# Reading a nanobody interface, substitution by substitution

The target is a VOC domain-containing protein, or possibly one domain of it: MDWTLEVIVVPVSDLDRSKRFYEEQLGFKVDHDTTFSEDARVLQLTPPGSGCSIVMGKGIVKGEPGTLKGVQLVVSDLEKARAQLVERGVEVGEIVRMNEADGGSFIFFDDPDGNSWAVQEIKARATGGEWK

The starting binder is a nanobody: QVQLVESGGGLVQAGGSLRLSCAASGFTGNPLYYAWYRQAPGKEREWVAAIFVILGTERYADSVKGRFTISRDNAKNTVYLQMNSLKPEDTAVYYCNVLVIGEGRGSEDYWGQGTQVTVSA

Computed backbone of the complex, before any changes:
Amino acid sequence: MDWTLEVIVVPVSDLDRSKRFYEEQLGFKVDHDTTFSEDARVLQLTPPGSGCSIVMGKGIVKGEPGTLKGVQLVVSDLEKARAQLVERGVEVGEIVRMNEADGGSFIFFDDPDGNSWAVQEIKARATGGEWK
Amino acid sequence: QVQLVESGGGLVQAGGSLRLSCAASGFTGNPLYYAWYRQAPGKEREWVAAIFVILGTERYADSVKGRFTISRDNAKNTVYLQMNSLKPEDTAVYYCNVLVIGEGRGSEDYWGQGTQVTVSA
Repeated sequence: MDWTLEVIVVPVSDLDRSKRFYEEQLGFKVDHDTTFSEDARVLQLTPPGSGCSIVMGKGIVKGEPGTLKGVQLVVSDLEKARAQLVERGVEVGEIVRMNEADGGSFIFFDDPDGNSWAVQEIKARATGGEWK
Repeated sequence: QVQLVESGGGLVQAGGSLRLSCAASGFTGNPLYYAWYRQAPGKEREWVAAIFVILGTERYADSVKGRFTISRDNAKNTVYLQMNSLKPEDTAVYYCNVLVIGEGRGSEDYWGQGTQVTVSA
């Protein structure tokens, strides 16, 4: 029986600002953006090729903005991904190489509220590899 | 197919109570939220309440806050709207709505056929 992670809630303070960051700067696809009232809105975006979405909600979720830490994306070419993020105005650090034996190459960035993300390189994904 | 069937509407005196039910079936994905909307004659459909499935967060329109309560029975896949202290201005067709997410690349917005609530003075 497979277990799939489907949704991660990202605590943010300004949904329009966050929508621009995730859609325009990170290239996530907006799946759903519904405003119930001036105090309630749900925004869903999905990273390209991911089976998991992020969800943000004005007035829907509890918790301090910027407290999500340690969420990791995977790409097949980290140098290209980093260059795209820099071009789009994301403040991203240099590539960090943890351990060559396990292929640990990473970049890190924060969203506008301080939610932190990592991106790991897995070159095998260039051939259209699937989750196992 | 996802099906939403509302029930529990009817005629009630001002100050009275009704409990609406929305039985949902046929999901191939996971509900993200359930919502109730209502539409009075000659008016646009307006949002009433929502419940966010993951954290159980409830939100209400200002016009019903403190009088209406949304709740969910996950075992029965049913959403409720408890309506207390009803007013003639609550008269409307009430619609159940669900947003269902699939593989994260899309979502589907589903609506029931509605149930009439009439509040007499």

The site is mostly β-strand, with adjoining loops. At the outset, binder Tyr33, Trp47 and Ala50 gather around target Phe36, CDR2 lies against the target's Gly59–Val61 loop, and CDR3 reaches target Asp31, His32 and Gln44. Numbering runs sequentially along each chain and follows no antibody scheme.

All structures here are computed, and every verdict on binding rests on a predicted score for the interface, with nothing measured. Each round alters the working design, the best so far.

## Round 1: Arg105His

What happens when a long, charged CDR3 arginine becomes a compact histidine? Arg105His is predicted to strengthen binding and enters the working design.

The arginine only grazes target Lys29, Asp31, Thr46, Gly49 and Ser50, and the histidine brushes just Lys29 and Asp31. Elsewhere, binder Ile54 gains target Val9, while binder Ile101 loses target Val7. These contacts offer no clear explanation.

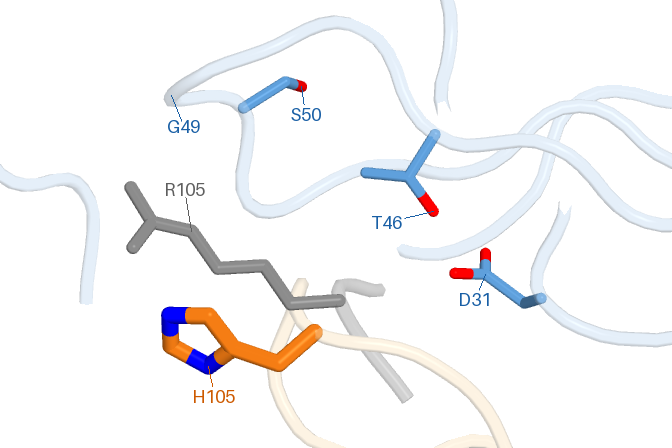
Arg105His near target Asp31, Thr46, Gly49 and Ser50, with the old side chain gray, the new one orange and target residues blue. These views use one predicted model apiece and draw its polar contacts as dashes; only those that persist from model to model count as bonds in the text.

## Round 2: Leu99Val

Can CDR3 spare a carbon at position 99? Leu99Val scores above the working design and is kept.

Both side chains rest against target His32. With valine, binder Tyr33 also presses on His32, binder Ser107 settles against target Asp31, and the backbone of binder Gly106 hydrogen-bonds to target Gln44. The shorter side chain may let its neighbours approach more closely.

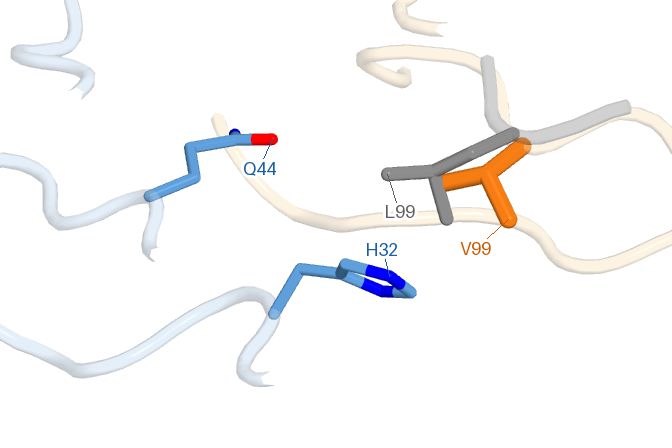
Leu99Val beside target His32 and Gln44.

## Round 3: Ser107Arg

How does a large cation fare in place of CDR3's Ser107? Ser107Arg is expected to reduce affinity, so serine stays.

Serine touches target Asp31 and His32, hydrogen-bonding to the latter. Arginine retains only the Asp31 contact, without a salt bridge, and binder Tyr33 loses its hold on His32 too. New contacts, including a backbone hydrogen bond from binder Val100 to His32, apparently fail to compensate. Arginine may be too bulky here.

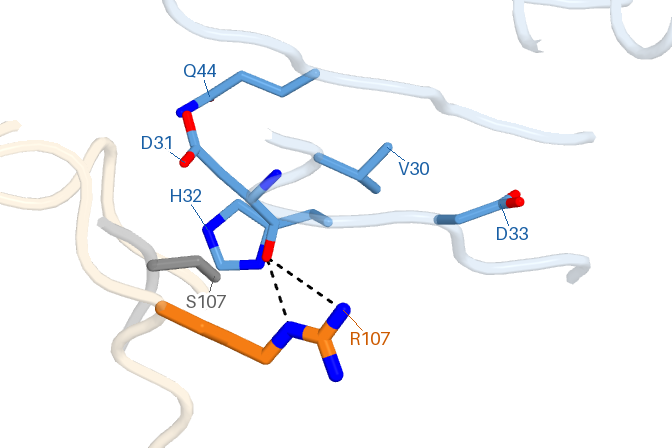
Ser107Arg with target Asp31, His32 and Gln44 nearby.

## Round 4: Ile54Leu + Thr57Met

What about reshaping CDR2 in two places? Ile54Leu + Thr57Met scores level with the working design and is set aside.

Binder Ile54 sits against target Val7, whereas leucine only skims Val7 and Val9. Methionine keeps threonine's contact with target Ile60 and reaches Lys62, but gives up the hydrogen bond to the Ile60 backbone. Binder Arg59 also loses its bond to the target's Asp39 backbone. Gains and losses may cancel, though neither substitution is tested alone.

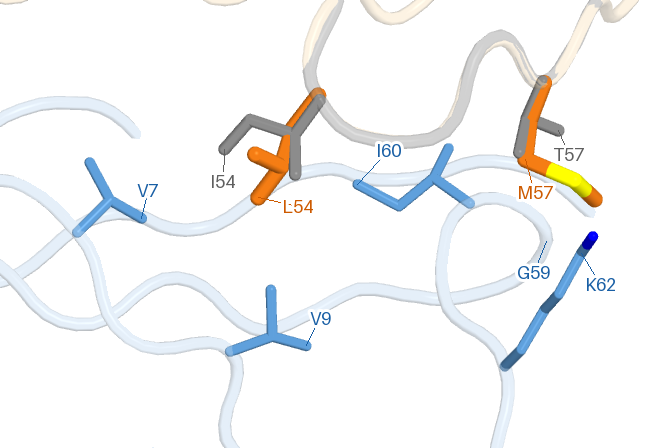
Ile54Leu + Thr57Met among target Val7, Val9, Ile60 and Lys62.

## Round 5: Ile101Leu

Does moving a methyl branch in CDR3 matter? Ile101Leu is predicted to impair binding and is dropped.

Either isomer meets target Gln44. With leucine, however, the backbone of binder Gly106 loses its hydrogen bond to Gln44, and binder Leu32 leaves target Val55. Isoleucine's branch, close to the backbone, perhaps helps position the surrounding loops.

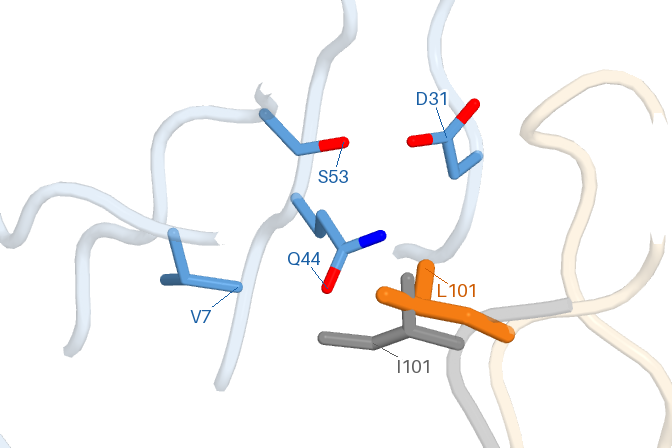
Ile101Leu near target Val7, Asp31, Gln44 and Ser53.

## Round 6: His105Lys + Gly106Asp

What do adjacent, opposite charges do in CDR3? His105Lys + Gly106Asp is expected to enhance affinity, and both join the working design.

Histidine touches target Gly51 and bonds through its backbone to Thr46. Lysine lies along target Asp31, Thr46 and Gly51, hydrogen-bonds to Ser53 and the Gly51 backbone, and bonds through its own backbone to Lys29. At binder position 106, a backbone bond to target Gln44 gives way to a salt bridge with target Lys29.

Binder Leu32 trades target Val55 for His32, while binder Ile101 and Ser107 lose packing with target Gln44 and Asp31, respectively. The new polar network plausibly outweighs these losses, but the credit belongs to the pair.

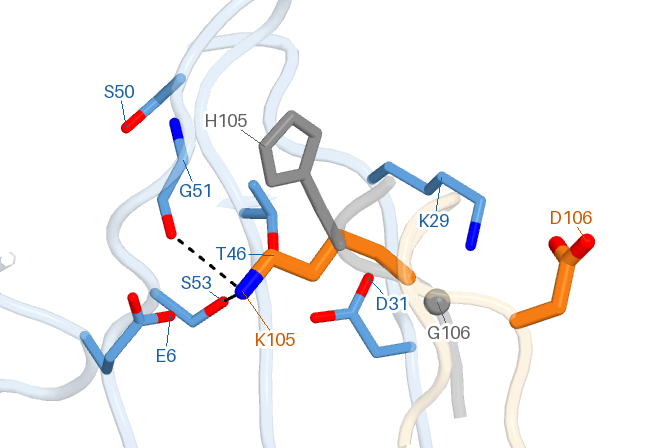
His105Lys + Gly106Asp with target Lys29, Asp31, Thr46, Gly51 and Ser53.

## Round 7: Glu108Tyr

Suppose an aromatic ring replaces an acid further along CDR3? Glu108Tyr is inferior by the score, and glutamate remains.

Neither residue holds a steady contact with the target. Binder Lys105 even gains a salt bridge to target Glu6, and binder Arg59 gains contact with target Asp39, so the contacts leave the decline unexplained.

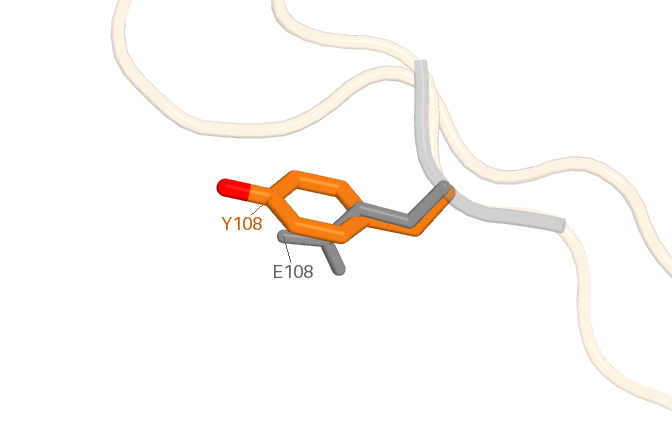
Glu108Tyr, with no target residue close enough to draw.

## Round 8: Asn30Tyr

And a tyrosine in CDR1? Asn30Tyr leaves predicted binding about the same and is not adopted.

Asparagine merely brushes target Glu6, while tyrosine leans on Val7 and hydrogen-bonds to Gln44. Binder Ile101 regains target Gln44, and binder Lys105 exchanges its backbone bond to target Lys29 for a salt bridge with Glu6. Added contacts need not raise the score.

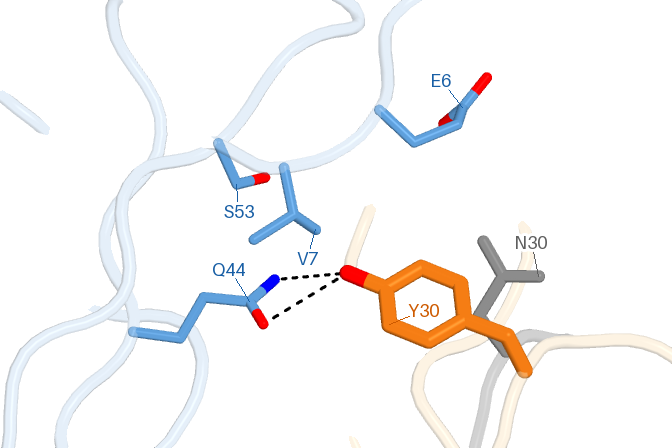
Asn30Tyr near target Glu6, Val7 and Gln44.

## Round 9: Thr57Tyr

Can CDR2 carry its position 57 hydroxyl on a large ring? Thr57Tyr is predicted to weaken binding, so threonine stays.

Tyrosine still touches target Ile60 but forfeits the hydrogen bond to its backbone. Methionine lost that bond too, with no net cost alongside Ile54Leu, so the bond may be only part of the story. The rigid ring might adapt less well than methionine, which reached target Lys62.

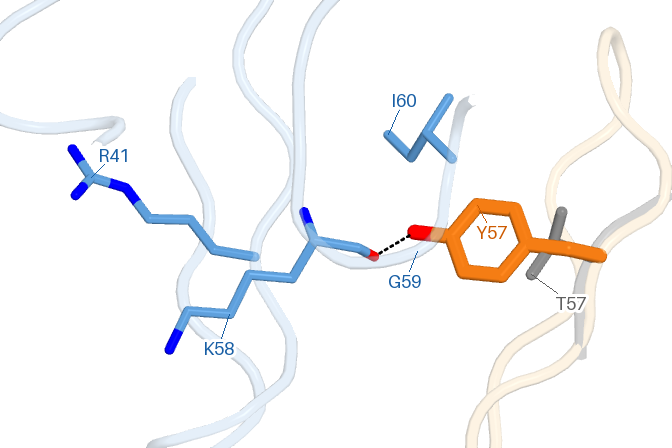
Thr57Tyr beside target Lys58, Gly59 and Ile60.

## Round 10: Tyr33Arg + Ser107Asn

What follows from arginine in CDR1 together with asparagine in CDR3? Tyr33Arg + Ser107Asn scores far below the working design and is discarded.

Binder Tyr33 normally lies against target Phe36 and Val42, and both it and Ser107 hydrogen-bond to target His32. The variant cannot be placed reliably on the target, so its contacts are unknown. A charge on that hydrophobic patch could be costly, but either substitution may be responsible.

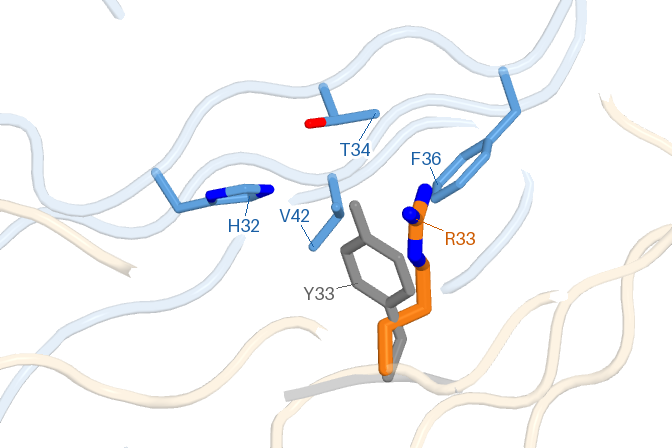
Tyr33Arg, with the variant laid onto the earlier design's pose, near target His32, Thr34, Phe36 and Val42.

## Round 11: Arg59Leu

Does CDR2 need its arginine? Arg59Leu makes little difference to predicted affinity, and the working design stands.

Arginine contacts target Ala40 and Gly59 and hydrogen-bonds to the Gly59 backbone. Leucine instead finds target Ile60, suggesting that hydrophobic contact can stand in for the polar arrangement.

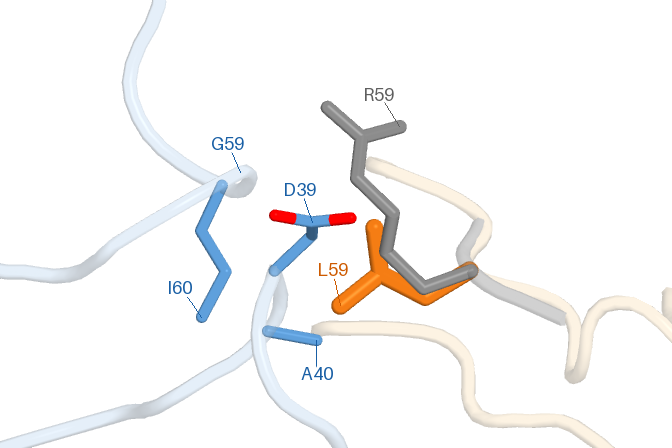
Arg59Leu with target Asp39, Ala40, Gly59 and Ile60.

## Round 12: Tyr33Phe

What is the hydroxyl of CDR1's Tyr33 worth? Tyr33Phe scores about even with the working design, which keeps tyrosine.

Phenylalanine loses the hydrogen bond to target His32, preserves contact with Phe36 and Val42, and adds Thr34. The ring seems to matter more than the hydroxyl.

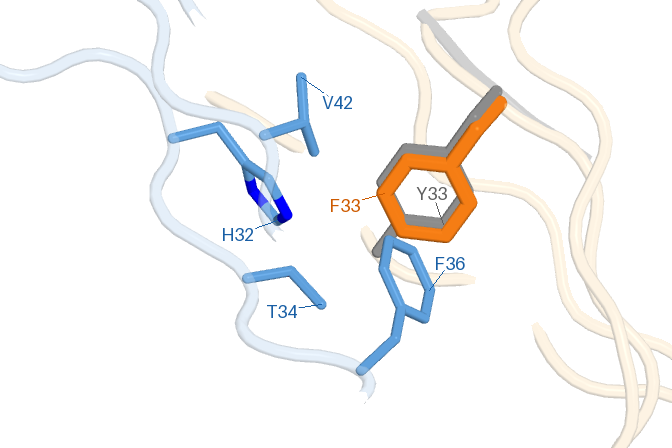
Tyr33Phe among target His32, Thr34, Phe36 and Val42.

## Round 13: Tyr33His

Would a smaller, more polar ring serve there? Tyr33His is expected to reduce affinity and is rejected.

Histidine keeps the bond to target His32 and touches Thr34 and Phe36, but loses Val42. Set beside phenylalanine, this suggests that covering the hydrophobic patch counts for more than the hydrogen bond.

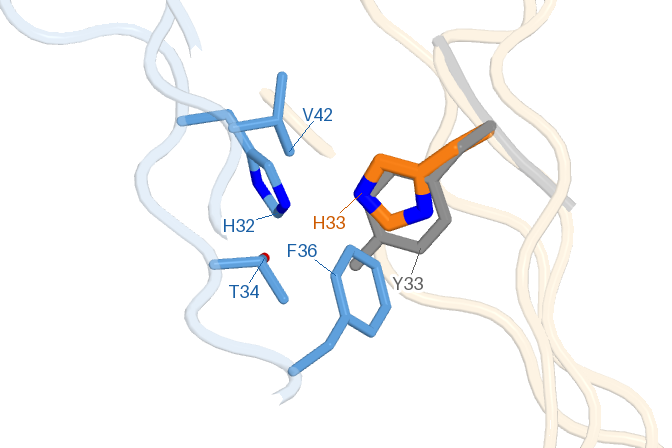
Tyr33His facing target His32, Thr34, Phe36 and Val42.

## Round 14: Val53Pro

What does proline do inside CDR2? Val53Pro is predicted to improve binding and is carried forward.

Neither valine nor proline steadily touches the target. Around them, binder Leu55 gains target Ile60, binder Tyr33 gains target Thr34, and binder Ile101 recovers target Gln44, although binder Lys105 loses its backbone bond to target Lys29. Proline restricts the backbone and may favor a loop shape that seats the other residues better.

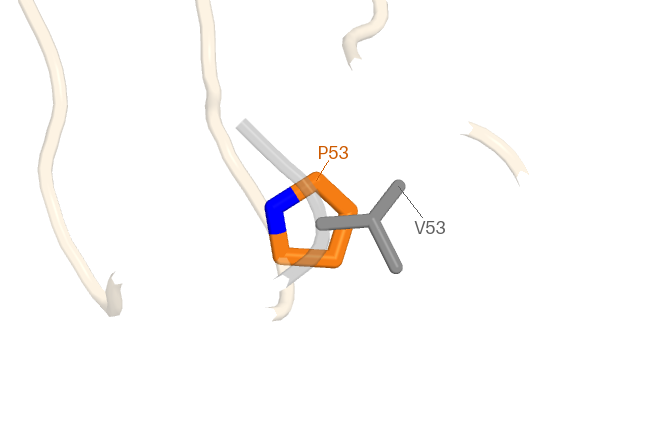
Val53Pro, with no target residue near enough to show.

## Round 15: Tyr33Phe

With Pro53 in place, does removing the Tyr33 hydroxyl play out differently? Tyr33Phe again leaves predicted binding essentially unchanged, and tyrosine is retained.

Tyrosine now hydrogen-bonds to target His32 and Thr34. Phenylalanine gives up these bonds yet still covers Thr34, Phe36 and Val42, which again points to the ring.

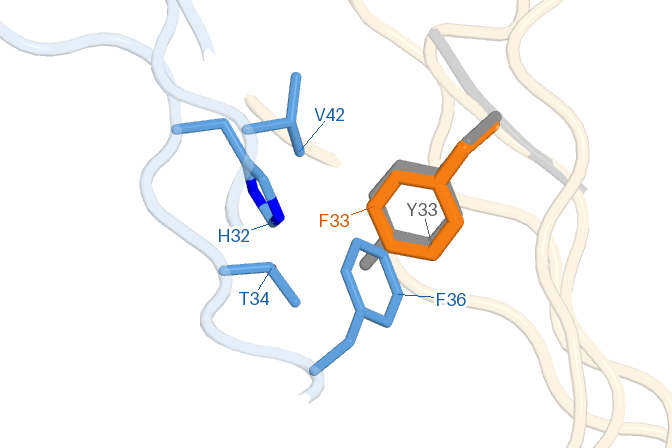
Tyr33Phe in the Pro53 design, beside target His32, Thr34, Phe36 and Val42.

## Round 16: Tyr33Ile

Is a branched hydrocarbon equivalent to that ring? Tyr33Ile scores below the working design and goes no further.

Isoleucine touches target His32, Phe36 and Val42, but loses Thr34 and the hydrogen bonds. Since phenylalanine manages without those bonds, the likelier shortfall is the lack of a broad, flat face.

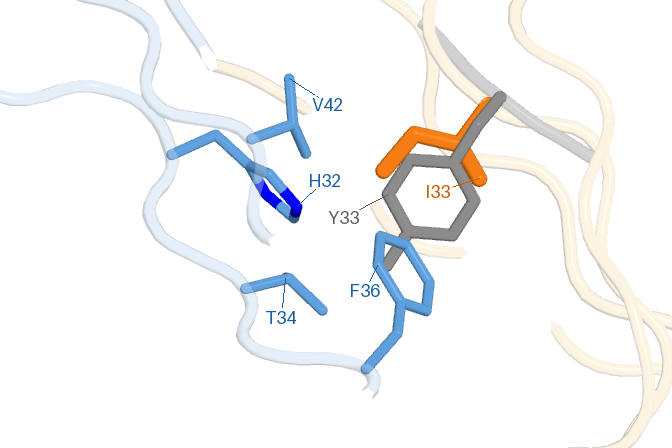
Tyr33Ile against target His32, Thr34, Phe36 and Val42.

## Round 17: Leu32Tyr + Ser107Ala

What if a CDR1 residue grows while a CDR3 residue shrinks? Leu32Tyr + Ser107Ala is predicted to weaken binding sharply, and neither is kept.

Tyrosine retains leucine's contacts with target His32 and Val42 and adds Gln44. Alanine still touches target His32 but cannot make serine's hydrogen bond. Meanwhile, binder Leu55 loses target Val9, Ile60 and Val61. The pair may shift the binder enough to loosen CDR2, though their separate roles are unresolved.

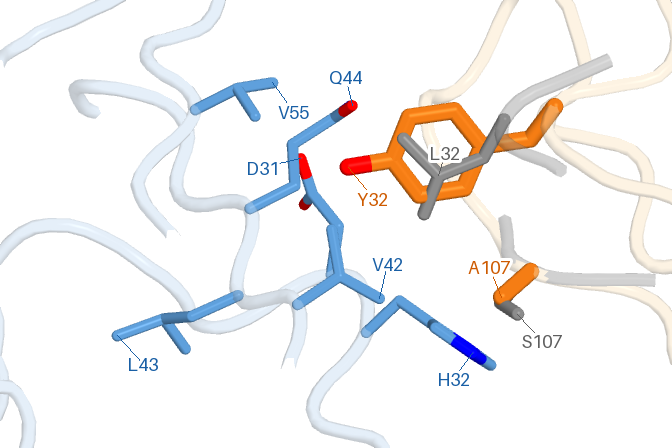
Leu32Tyr + Ser107Ala near target Asp31, His32, Val42 and Gln44.

## What this target wants from a binder

The best design comes from round 14 and carries Val53Pro + Leu99Val + Arg105Lys + Gly106Asp. It scores far above the start, with a confidently predicted interface.

Its sequence is: QVQLVESGGGLVQAGGSLRLSCAASGFTGNPLYYAWYRQAPGKEREWVAAIFPILGTERYADSVKGRFTISRDNAKNTVYLQMNSLKPEDTAVYYCNVVVIGEGKDSEDYWGQGTQVTVSA

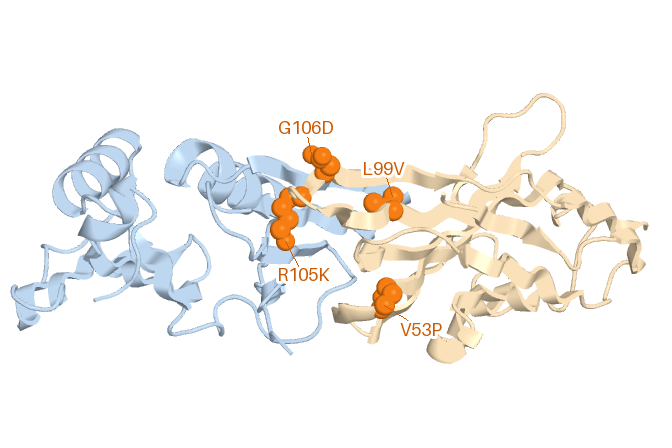
The final complex, with the target pale blue, the binder pale orange and side chains that differ from the start as orange spheres.

The predictions favor a large aromatic ring, tyrosine or phenylalanine, at binder position 33, covering target Thr34, Phe36 and Val42. Binder Trp47, Ala50 and Phe52 also surround target Phe36, and binder Leu55 spans target Val9, Val55, Ile60 and Val61, though these positions are never varied. In CDR2, proline is favored at 53, threonine suits 57, and 59 accepts arginine or leucine.

In CDR3, they favor compact Val99 and small, polar Ser107 against target His32, with Ile101 against target Gln44. Lys105 and Asp106 are favored as a pair. In the final model, the lysine reaches target Glu6, Thr46, Gly51 and Ser53, while the aspartate's earlier salt bridge is no longer evident.

The predictions argue against histidine or isoleucine at binder position 33, tyrosine at 57 or 108, leucine at 101 and arginine at 107. They weigh most heavily against Tyr33Arg + Ser107Asn and Leu32Tyr + Ser107Ala, each of which disturbs the binder on both the CDR1 and CDR3 sides of target His32.